# Mutating a minibinder against fructose-bisphosphate aldolase

Target, a eukaryotic fructose-bisphosphate aldolase: MDGEHSLEICQYWTTKVITECYKALCDYNVILEGTLLKPNMVLPGTSCKAQATPEQIGRATLTALQRSVPVAVPAICFLSGGQSEEEATVNLNAINAIKDKRPWHVTFSFGRALQKSALLTWAKDPSNMQAVHEVFLRRCKANSEAVQGIYGGDAATSESKQSLFTKNYTY

Starting binder: GLKLLSRDKVDTLIILDLEDDDGNKYLVSFDEYDPDTYNVMYQEDGDAYIAEFYNGKIIDVEVYRANQ

Structure prediction before any mutation:
């Protein structure tokens, strides 16, 4: 419940801020069809200790966008907003799994979702570009599935480490 | 000069592996829905960097160092 309360507040302000932005753009006669929105997801605040589920985050985020983003805007690309790569993928998936119709393509700023794991791999092993490319492509595939709302969680690194020690499996 | 080593596409994401004349490697990525923004991953002095470009200009750079 506390996480849900924090989401309600964040949803409210996200809706208000985006609405003010589009009013300003329209006041200056900006052609919305040529714009791209890069918002943060609606997440619980750090002062609230309760966690919100991806389903709660997805609903709060989609509702804020439905109330504030004009249909003329072709796409919404979420920022990671301090989330881990897997958190961002899972929450993007939760937004796109909701069956509501939406007028905009809902995706993620893809490089940000992949950057840390691939770059850390490269920093640890500067000569192994193949490993970097494989890590990067794994995150790319996970986010592609999340855009479709069909991500099953099988790119999570902790599960991959466990499977390498005892058995190979995909989830 | 830059040589293209490979080009991949995963859904809407374009991924380019590049190499310069000195053998330095670069990984470039961008989304077809956001073509004005692209990321370049590269190394310098053993550290890994990512630079984000908007309309050909750098707007952010981050560095990652090995945790030993």
């Amino acid at each position: 419940m506390d996480g849900e309360h924090s989401l309600e507040i964040c949803q409210y302000w996200t809706t208000k801020v985006i609405t003010e932005c589009y009013k300003a753009l329209c006041d200056y006669n900006v052609i919305l069809e040529g714009t791209l929105l890069k918002p943060n997801m609606v997440l619980p605040g750090t002062s609230c200790k309760a966690q919100a589920t991806p389903e709660q985050i997805g609903r709060a985020t989609l509702t804020a966008l439905q109330r504030s983003v004009p249909v003329a805007v072709p796409a919404i690309c979420f920022l990671s907003g301090g989330q881990s790569e897997e958190e961002a993928t899972v929450n993007l998936n939760a937004i796109n799994a909701i069956k509501d119709k939406r007028p905009w393509h809902v995706t993620f700023s893809f490089g940000r979702a992949l950057q840390k794991s691939a770059l850390l791999t490269w920093a640890k092993d500067p000569s192994n570009m193949q490993a970097v490319h494989e890590v990067f492509l794994r995150r790319c595939k996970a986010n592609s599935e999340a855009v479709q709302g069909i991500y099953g969680g099988d790119a999570a690194t902790s599960e991959s480490k466990q499977s390498l020690f005892t058995k190979n499996y995909t989830y | 000069g830059l040589k293209l080593l490979s080009r991949d596409k995963v859904d809407t994401l374009i991924i380019l592996d590049l190499e310069d004349d000195d053998g330095n490697k670069y990984l470039v990525s961008f989304d077809e829905y956001d073509p004005d923004t692209y990321n370049v991953m590269y190394q310098e002095d053993g550290d890994a960097y990512i630079a984000e470009f908007y309309n050909g200009k750098i707007i952010d750079v981050e560095v990652y160092r090995a945790n030993q």

All structures and binding outcomes here were computed predictions, not experimental measurements.

## Step 1: Y42R

Tyr42, on the binder's fourth strand, only grazed target Trp122. Y42R was expected to leave affinity intact, and the starting design remained the incumbent. Arginine was equally peripheral, which probably explained the tolerance, although binder Lys25 lost its packing on Trp122 and Gln43 lost a hydrogen bond to it.

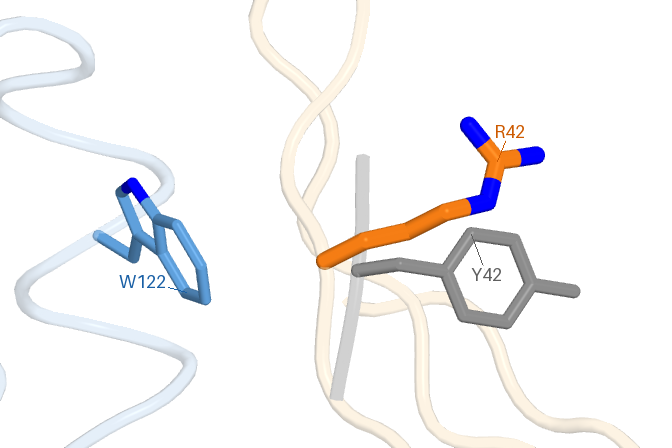
Y42R beside target Trp122, with the old side chain gray, the new one orange and target residues blue. Here and below, any dashes link polar atoms that lie close in one sampled model; only those that persist from model to model count as bonds in the text.

## Step 2: Q43F

Binder Gln43, on the same strand, hydrogen-bonded to target Trp122 and lay against it and Pro126. Q43F made the modelled binder stick more tightly and was carried forward. Phenylalanine packed on Trp122 and Met129, and the pose shifted, bringing binder Asp8, Val10 and Leu13 against target Leu137, Lys141 and Phe108, respectively. This greasy patch apparently suited a ring well enough to offset the lost hydrogen bonds.

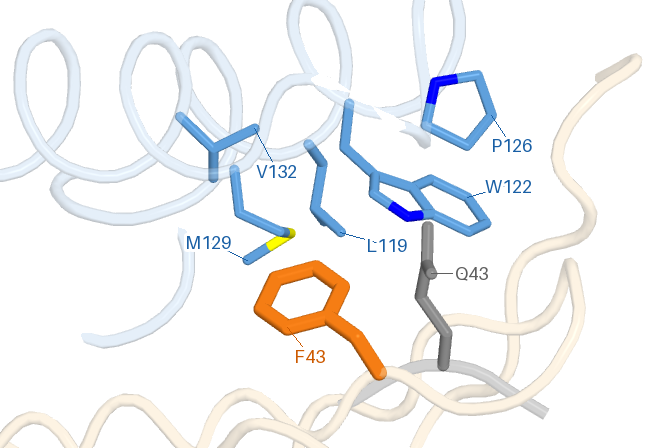
Q43F among target Leu119, Trp122, Pro126, Met129 and Val132.

## Step 3: N39I+A48F

Binder Asn39, on strand four, brushed target Gly111 and Gln115, while Ala48, on strand five, rested on Trp122. The double mutant was predicted to bind less avidly than the incumbent and was dropped. Ile39 stayed marginal. Phe48 reached target Leu119, Leu120, Trp122 and Ala123, but the binder moved and lost its new contacts with Leu137, Lys141 and Phe108. Local packing may have come at the expense of the overall fit.

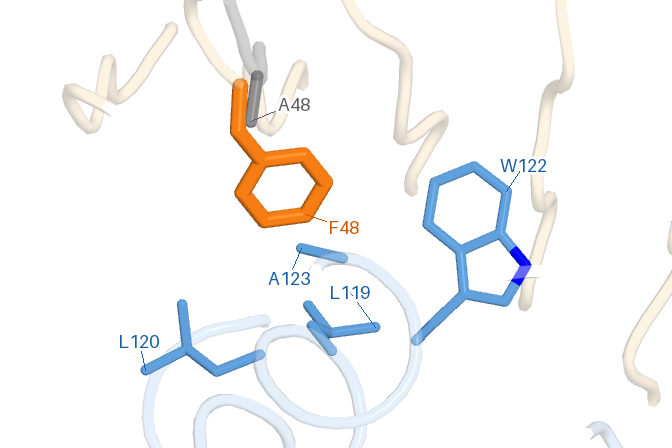
A48F near target Leu119, Leu120, Trp122 and Ala123, with the old binder laid onto the new pose.

## Step 4: E62A

Binder Glu62, on strand six, packed against target Arg112 and formed a salt bridge with it. With E62A, the binder appeared to hold just as tightly in the model, so the incumbent stayed. Alanine hardly reached Arg112, suggesting that this bridge contributed little net energy, as is common where water competes for the charges.

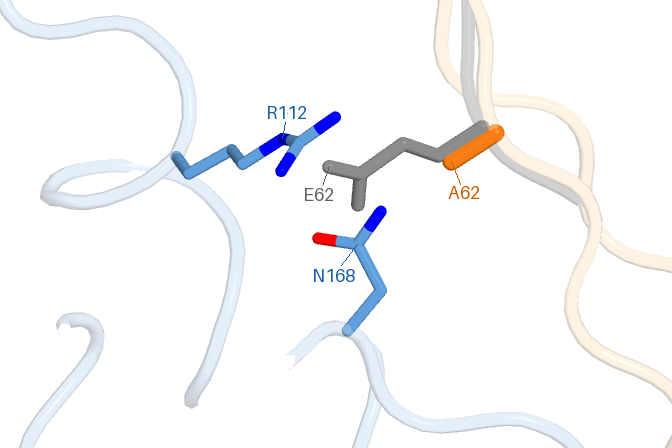
E62A near target Arg112 and Asn168.

## Step 5: S29A+D31E

On the binder's third strand, Ser29 lay against target Phe136 and Asp31 skimmed Thr107 and Phe108. S29A+D31E was expected to lower affinity and was discarded. Ala29 still met Phe136, and Glu31 still grazed Phe108. These contacts offered no clear explanation, and neither mutation was tested alone.

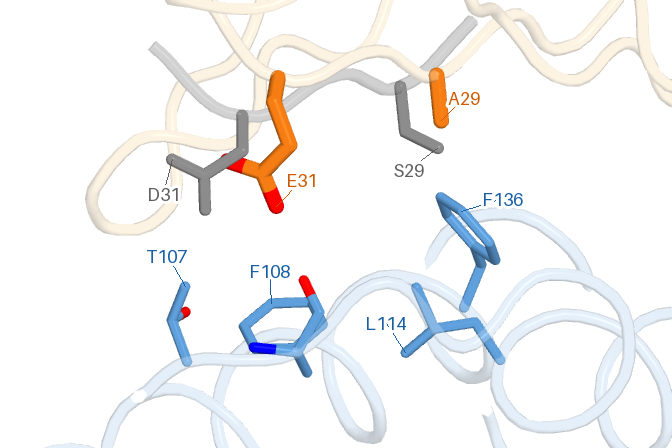
S29A+D31E with target Thr107, Phe108, Leu114 and Phe136.

## Step 6: M41L

Binder Met41, on strand four, packed among target Gln115, Ala118, Leu119 and Phe136. M41L left the binder sticking about as before in the prediction and was not adopted. Leucine only brushed Gln115 and Ala118, while binder Tyr64 picked up target Tyr169. A nonpolar side chain seemed adequate here even with a looser fit.

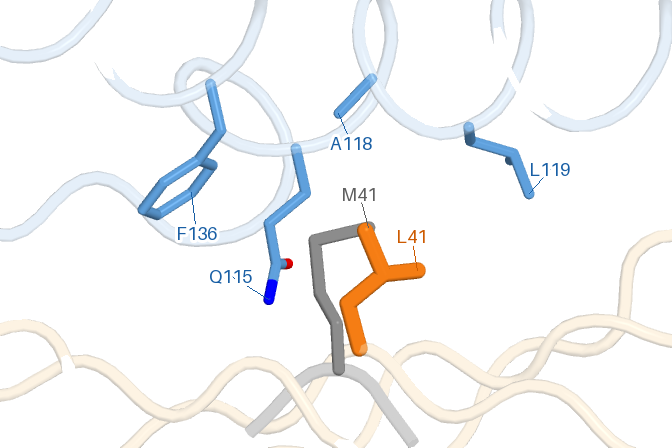
M41L among target Gln115, Ala118, Leu119 and Phe136.

## Step 7: L27V

Binder Leu27, on strand three, sat against target Phe136. The L27V mutant was predicted to bind less avidly than the incumbent and was set aside. Valine kept that contact, so the cause was not obvious; the shorter side chain may have covered the ring less fully.

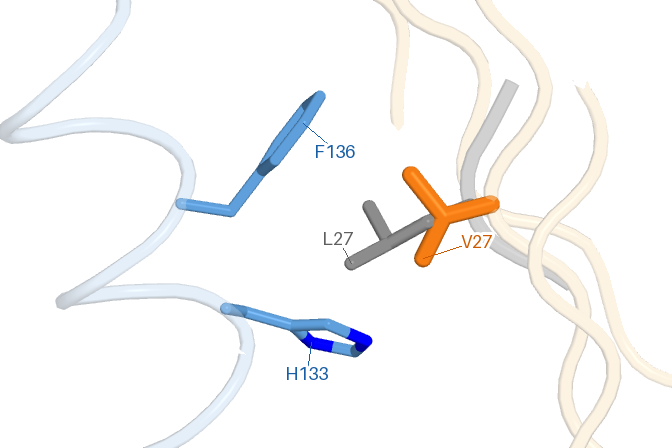
L27V beside target His133 and Phe136.

## Step 8: L27F+F43L

This step exchanged the side chains of binder Leu27, which touched target Phe136, and Phe43, which touched Trp122 and Met129. With the swap, modelled binding appeared weaker, and the incumbent stood. In a shifted pose, Phe27 met His133 instead, Leu43 lay on Trp122, Ala123 and Pro126, and binder Asp8 and Ile15 left target Leu137. The composition was unchanged, so the placement of each shape probably mattered, though neither mutation could be blamed alone.

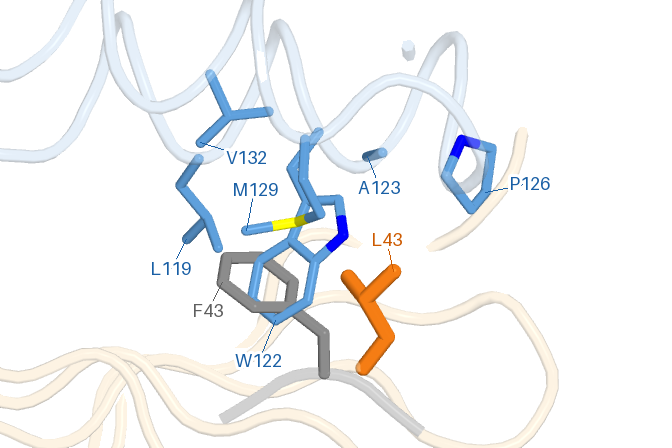
F43L among target Leu119, Trp122, Ala123, Pro126, Met129 and Val132.

## Step 9: D34N

Asp34, in a binder loop, packed on target Leu36 and made a salt bridge with target Lys38. D34N was expected to reduce affinity and was rejected. Asparagine made only glancing contact with both, and neighbouring binder Tyr33 came off target Ala75 and His105. The charge probably pinned the whole loop down.

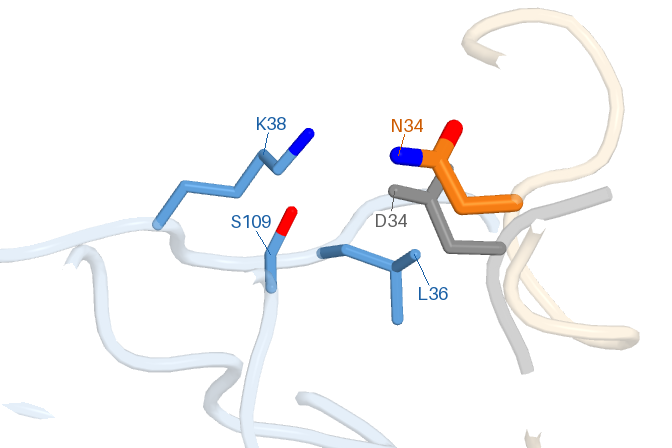
D34N near target Leu36, Lys38 and Ser109.

## Step 10: D8G

Binder Asp8, on the first strand, leaned on target Leu137. D8G loosened the predicted grip and was not kept. Glycine made no lasting contact, and binder Val10, Ile15 and Lys25 lost their packing on target Lys141, Leu137 and Met129, respectively. Removing the side chain may also have made the strand too flexible.

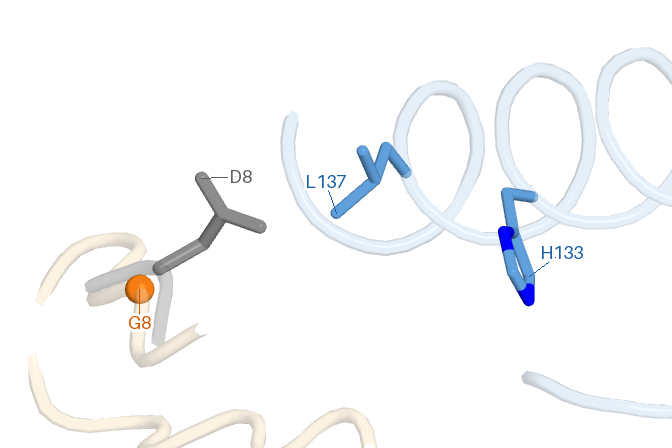
D8G beside target His133 and Leu137.

## Step 11: N39I

Binder Asn39, lightly touching target Gly111 and Gln115, was now mutated alone. The N39I mutant was computed to bind less avidly than the incumbent and was dropped. Isoleucine gained no packing, and binder Met41 lost target Ala118, so the site probably offered a hydrophobe little burial. A48F therefore need not have caused the decline in step 3.

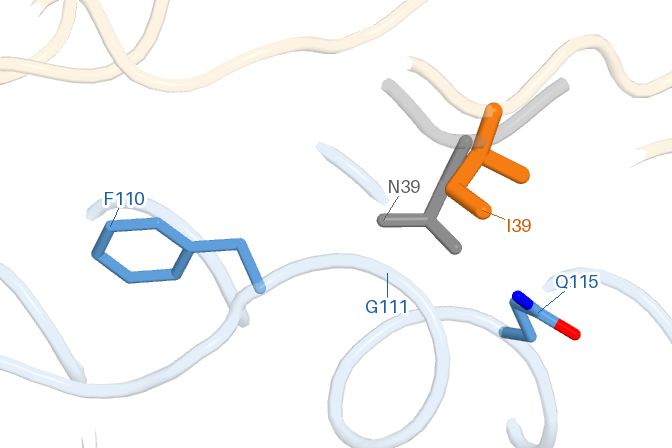
N39I near target Phe110, Gly111 and Gln115.

## Step 12: F43H+A66R

Binder Phe43 packed on target Trp122 and Met129, and Ala66, in the loop after strand six, also touched Trp122. With F43H+A66R, the binder appeared to bind less tightly in the prediction, and the pair was discarded. The complex could not be modelled reliably, leaving no contacts to interpret. Either a more polar ring or a bulky charge could have disturbed the Trp122 patch.

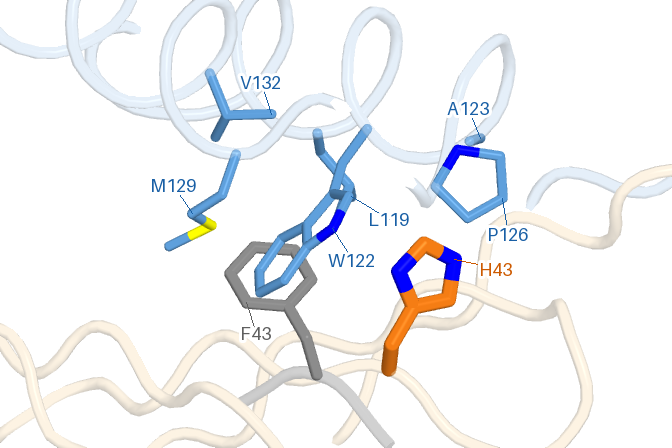
F43H with target Leu119, Trp122, Ala123, Pro126, Met129 and Val132.

## Step 13: D17L

Binder Asp17, on strand two, lay against target His133. D17L was expected to raise affinity and joined Q43F in the incumbent. Leucine kept the His133 contact, and binder Phe43 additionally reached target Val132. Covering the histidine with a nonpolar group probably avoided the cost of stripping water from a carboxylate.

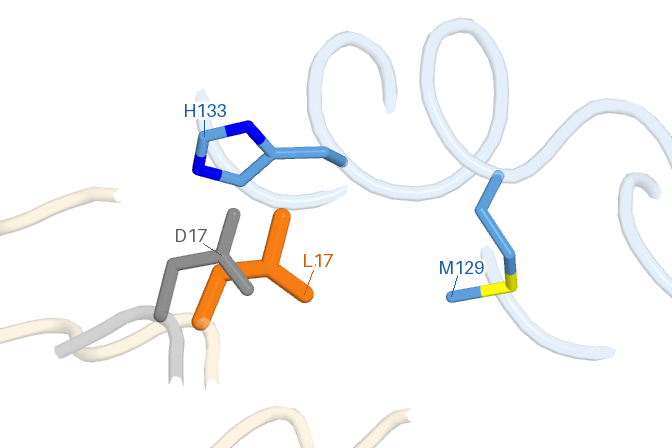
D17L beside target Met129 and His133.

## Step 14: K25H

Binder Lys25, on strand three, rested on target Met129. K25H tightened the predicted hold and was carried forward. Histidine packed on the same methionine, while binder Phe43 lost Val132. The contacts alone did not explain the gain, but a largely neutral ring may have suited methionine better than a flexible, charged chain.

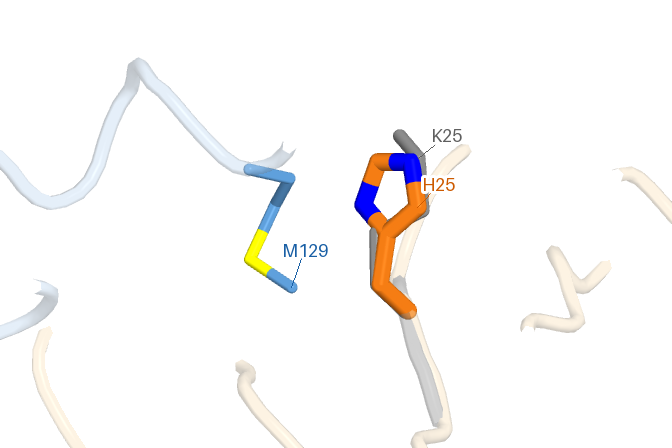
K25H against target Met129.

## Step 15: H25Y

The binder's new His25, lying on target Met129, was mutated in turn. The H25Y mutant was predicted to bind about as well as the incumbent, which kept histidine. Tyrosine also covered Met129, consistent with a preference for a ring rather than for histidine specifically.

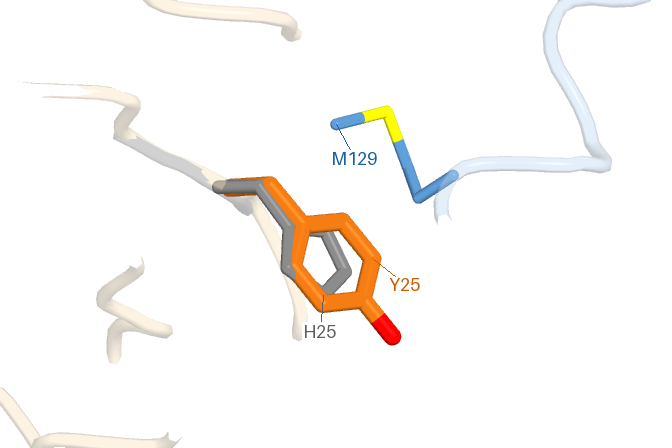
H25Y against target Met129.

## Step 16: D11E

Asp11, in the loop after the binder's first strand, lightly touched target His105, Ser144 and Val147. With D11E, computed binding appeared weaker, and aspartate was retained. Glutamate packed on Ser144 and hydrogen-bonded to it, so the contacts did not account for the decline. Perhaps the shorter residue better suited the turn.

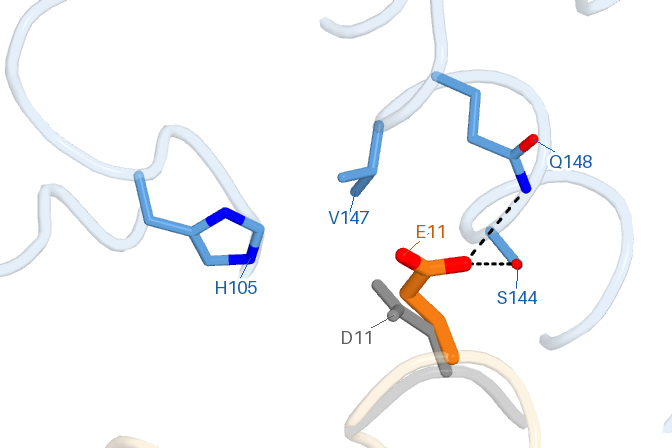
D11E near target His105, Ser144, Val147 and Gln148.

## Step 17: I15Y

Binder Ile15, on strand two, nestled among target Phe136, Leu137 and Cys140. I15Y was expected to lower affinity sharply and was rejected. Tyrosine packed on Leu114 and Cys140 and hydrogen-bonded to Ser144 and the Cys140 backbone, but abandoned Phe136 and Leu137. Binder Asp8 also lost target His133 and Leu137, and Val10 lost Cys140. The ring was probably too large for this snug hydrophobic site.

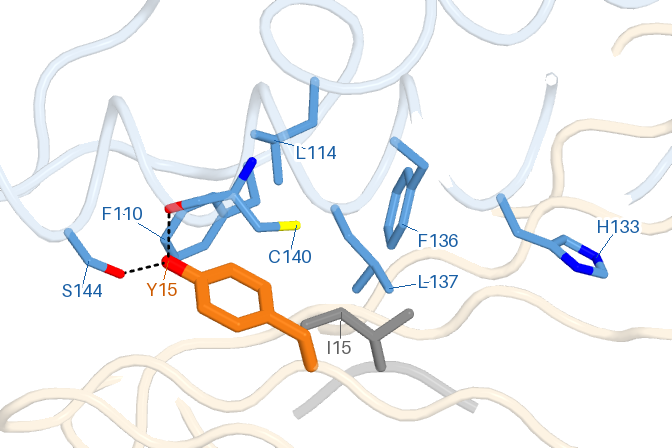
I15Y among target Phe110, Leu114, His133, Phe136, Leu137, Cys140 and Ser144.

## Step 18: M41Q

Binder Met41 at this point packed on target Gln115, Ala118 and Leu119. M41Q made the modelled binder stick less tightly, so methionine stayed. Glutamine packed only on Gln115. Since leucine had been tolerated despite poorer packing, the likely problem was a polar amide in nonpolar surroundings.

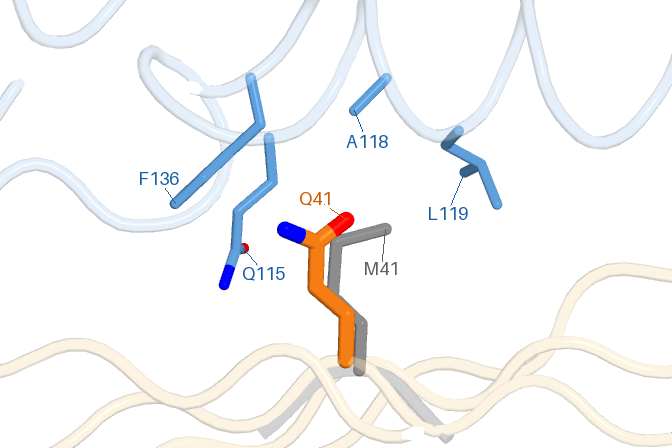
M41Q among target Gln115, Ala118, Leu119 and Phe136.

## Step 19: V61A+E62D

On strand six, binder Val61 had no persistent target contact, while Glu62 formed its salt bridge with target Arg112 and packed on Arg112, Lys167 and Tyr169. The V61A+E62D mutant was predicted to bind more avidly and became the incumbent. Asp62 kept the bridge without the packing, Ala61 grazed Arg112, and binder Leu27 and Ile50 gained target His133 and Leu119, respectively. Smaller side chains may have let the sheet settle better, but neither mutation was isolated.

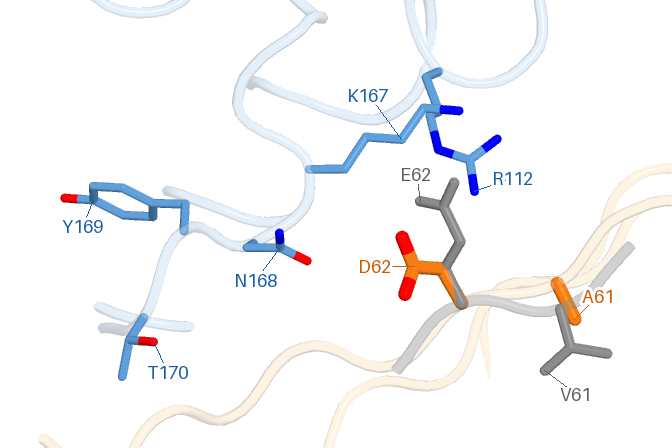
V61A+E62D near target Arg112, Lys167, Asn168, Tyr169 and Thr170.

## The resulting design

The best design carried D17L+K25H+Q43F+V61A+E62D. It was predicted to bind far better than the starting binder, with a confidently modelled interface.

Final binder: GLKLLSRDKVDTLIILLLEDDDGNHYLVSFDEYDPDTYNVMYFEDGDAYIAEFYNGKIIDADVYRANQ

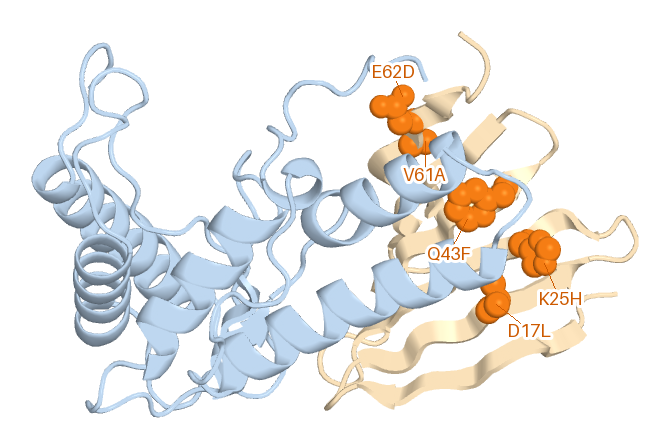
The final complex, with the target pale blue, the binder pale orange and the side chains that differ from the start as orange spheres.

## What this target wanted

The predictions favored a sheet of well-fitted, mostly nonpolar side chains laid over the target's helices. Binder Ile15 and Leu27 covered the area around target Phe136, supported by Val10 and Leu13 on Cys140. Binder position 43 favored phenylalanine against target Trp122 and Met129, position 25 a ring on Met129, and position 17 leucine on His133. Position 41, near target Ala118 and Leu119, accepted methionine or leucine.

Among polar binder residues, the models favored keeping Asp34 paired with target Lys38, along with Asp8, Asp11 and Asn39. Binder Asp60 and Asp62 both paired with target Arg112 in the final design, although an acid at 62 had earlier seemed dispensable.

The predictions argued most strongly against tyrosine at binder position 15, and also against shortening Leu27, an amide at 34 or 41, glycine at 8 and isoleucine at 39. New hydrogen bonds did not guarantee better predicted binding, especially when they displaced hydrophobic packing.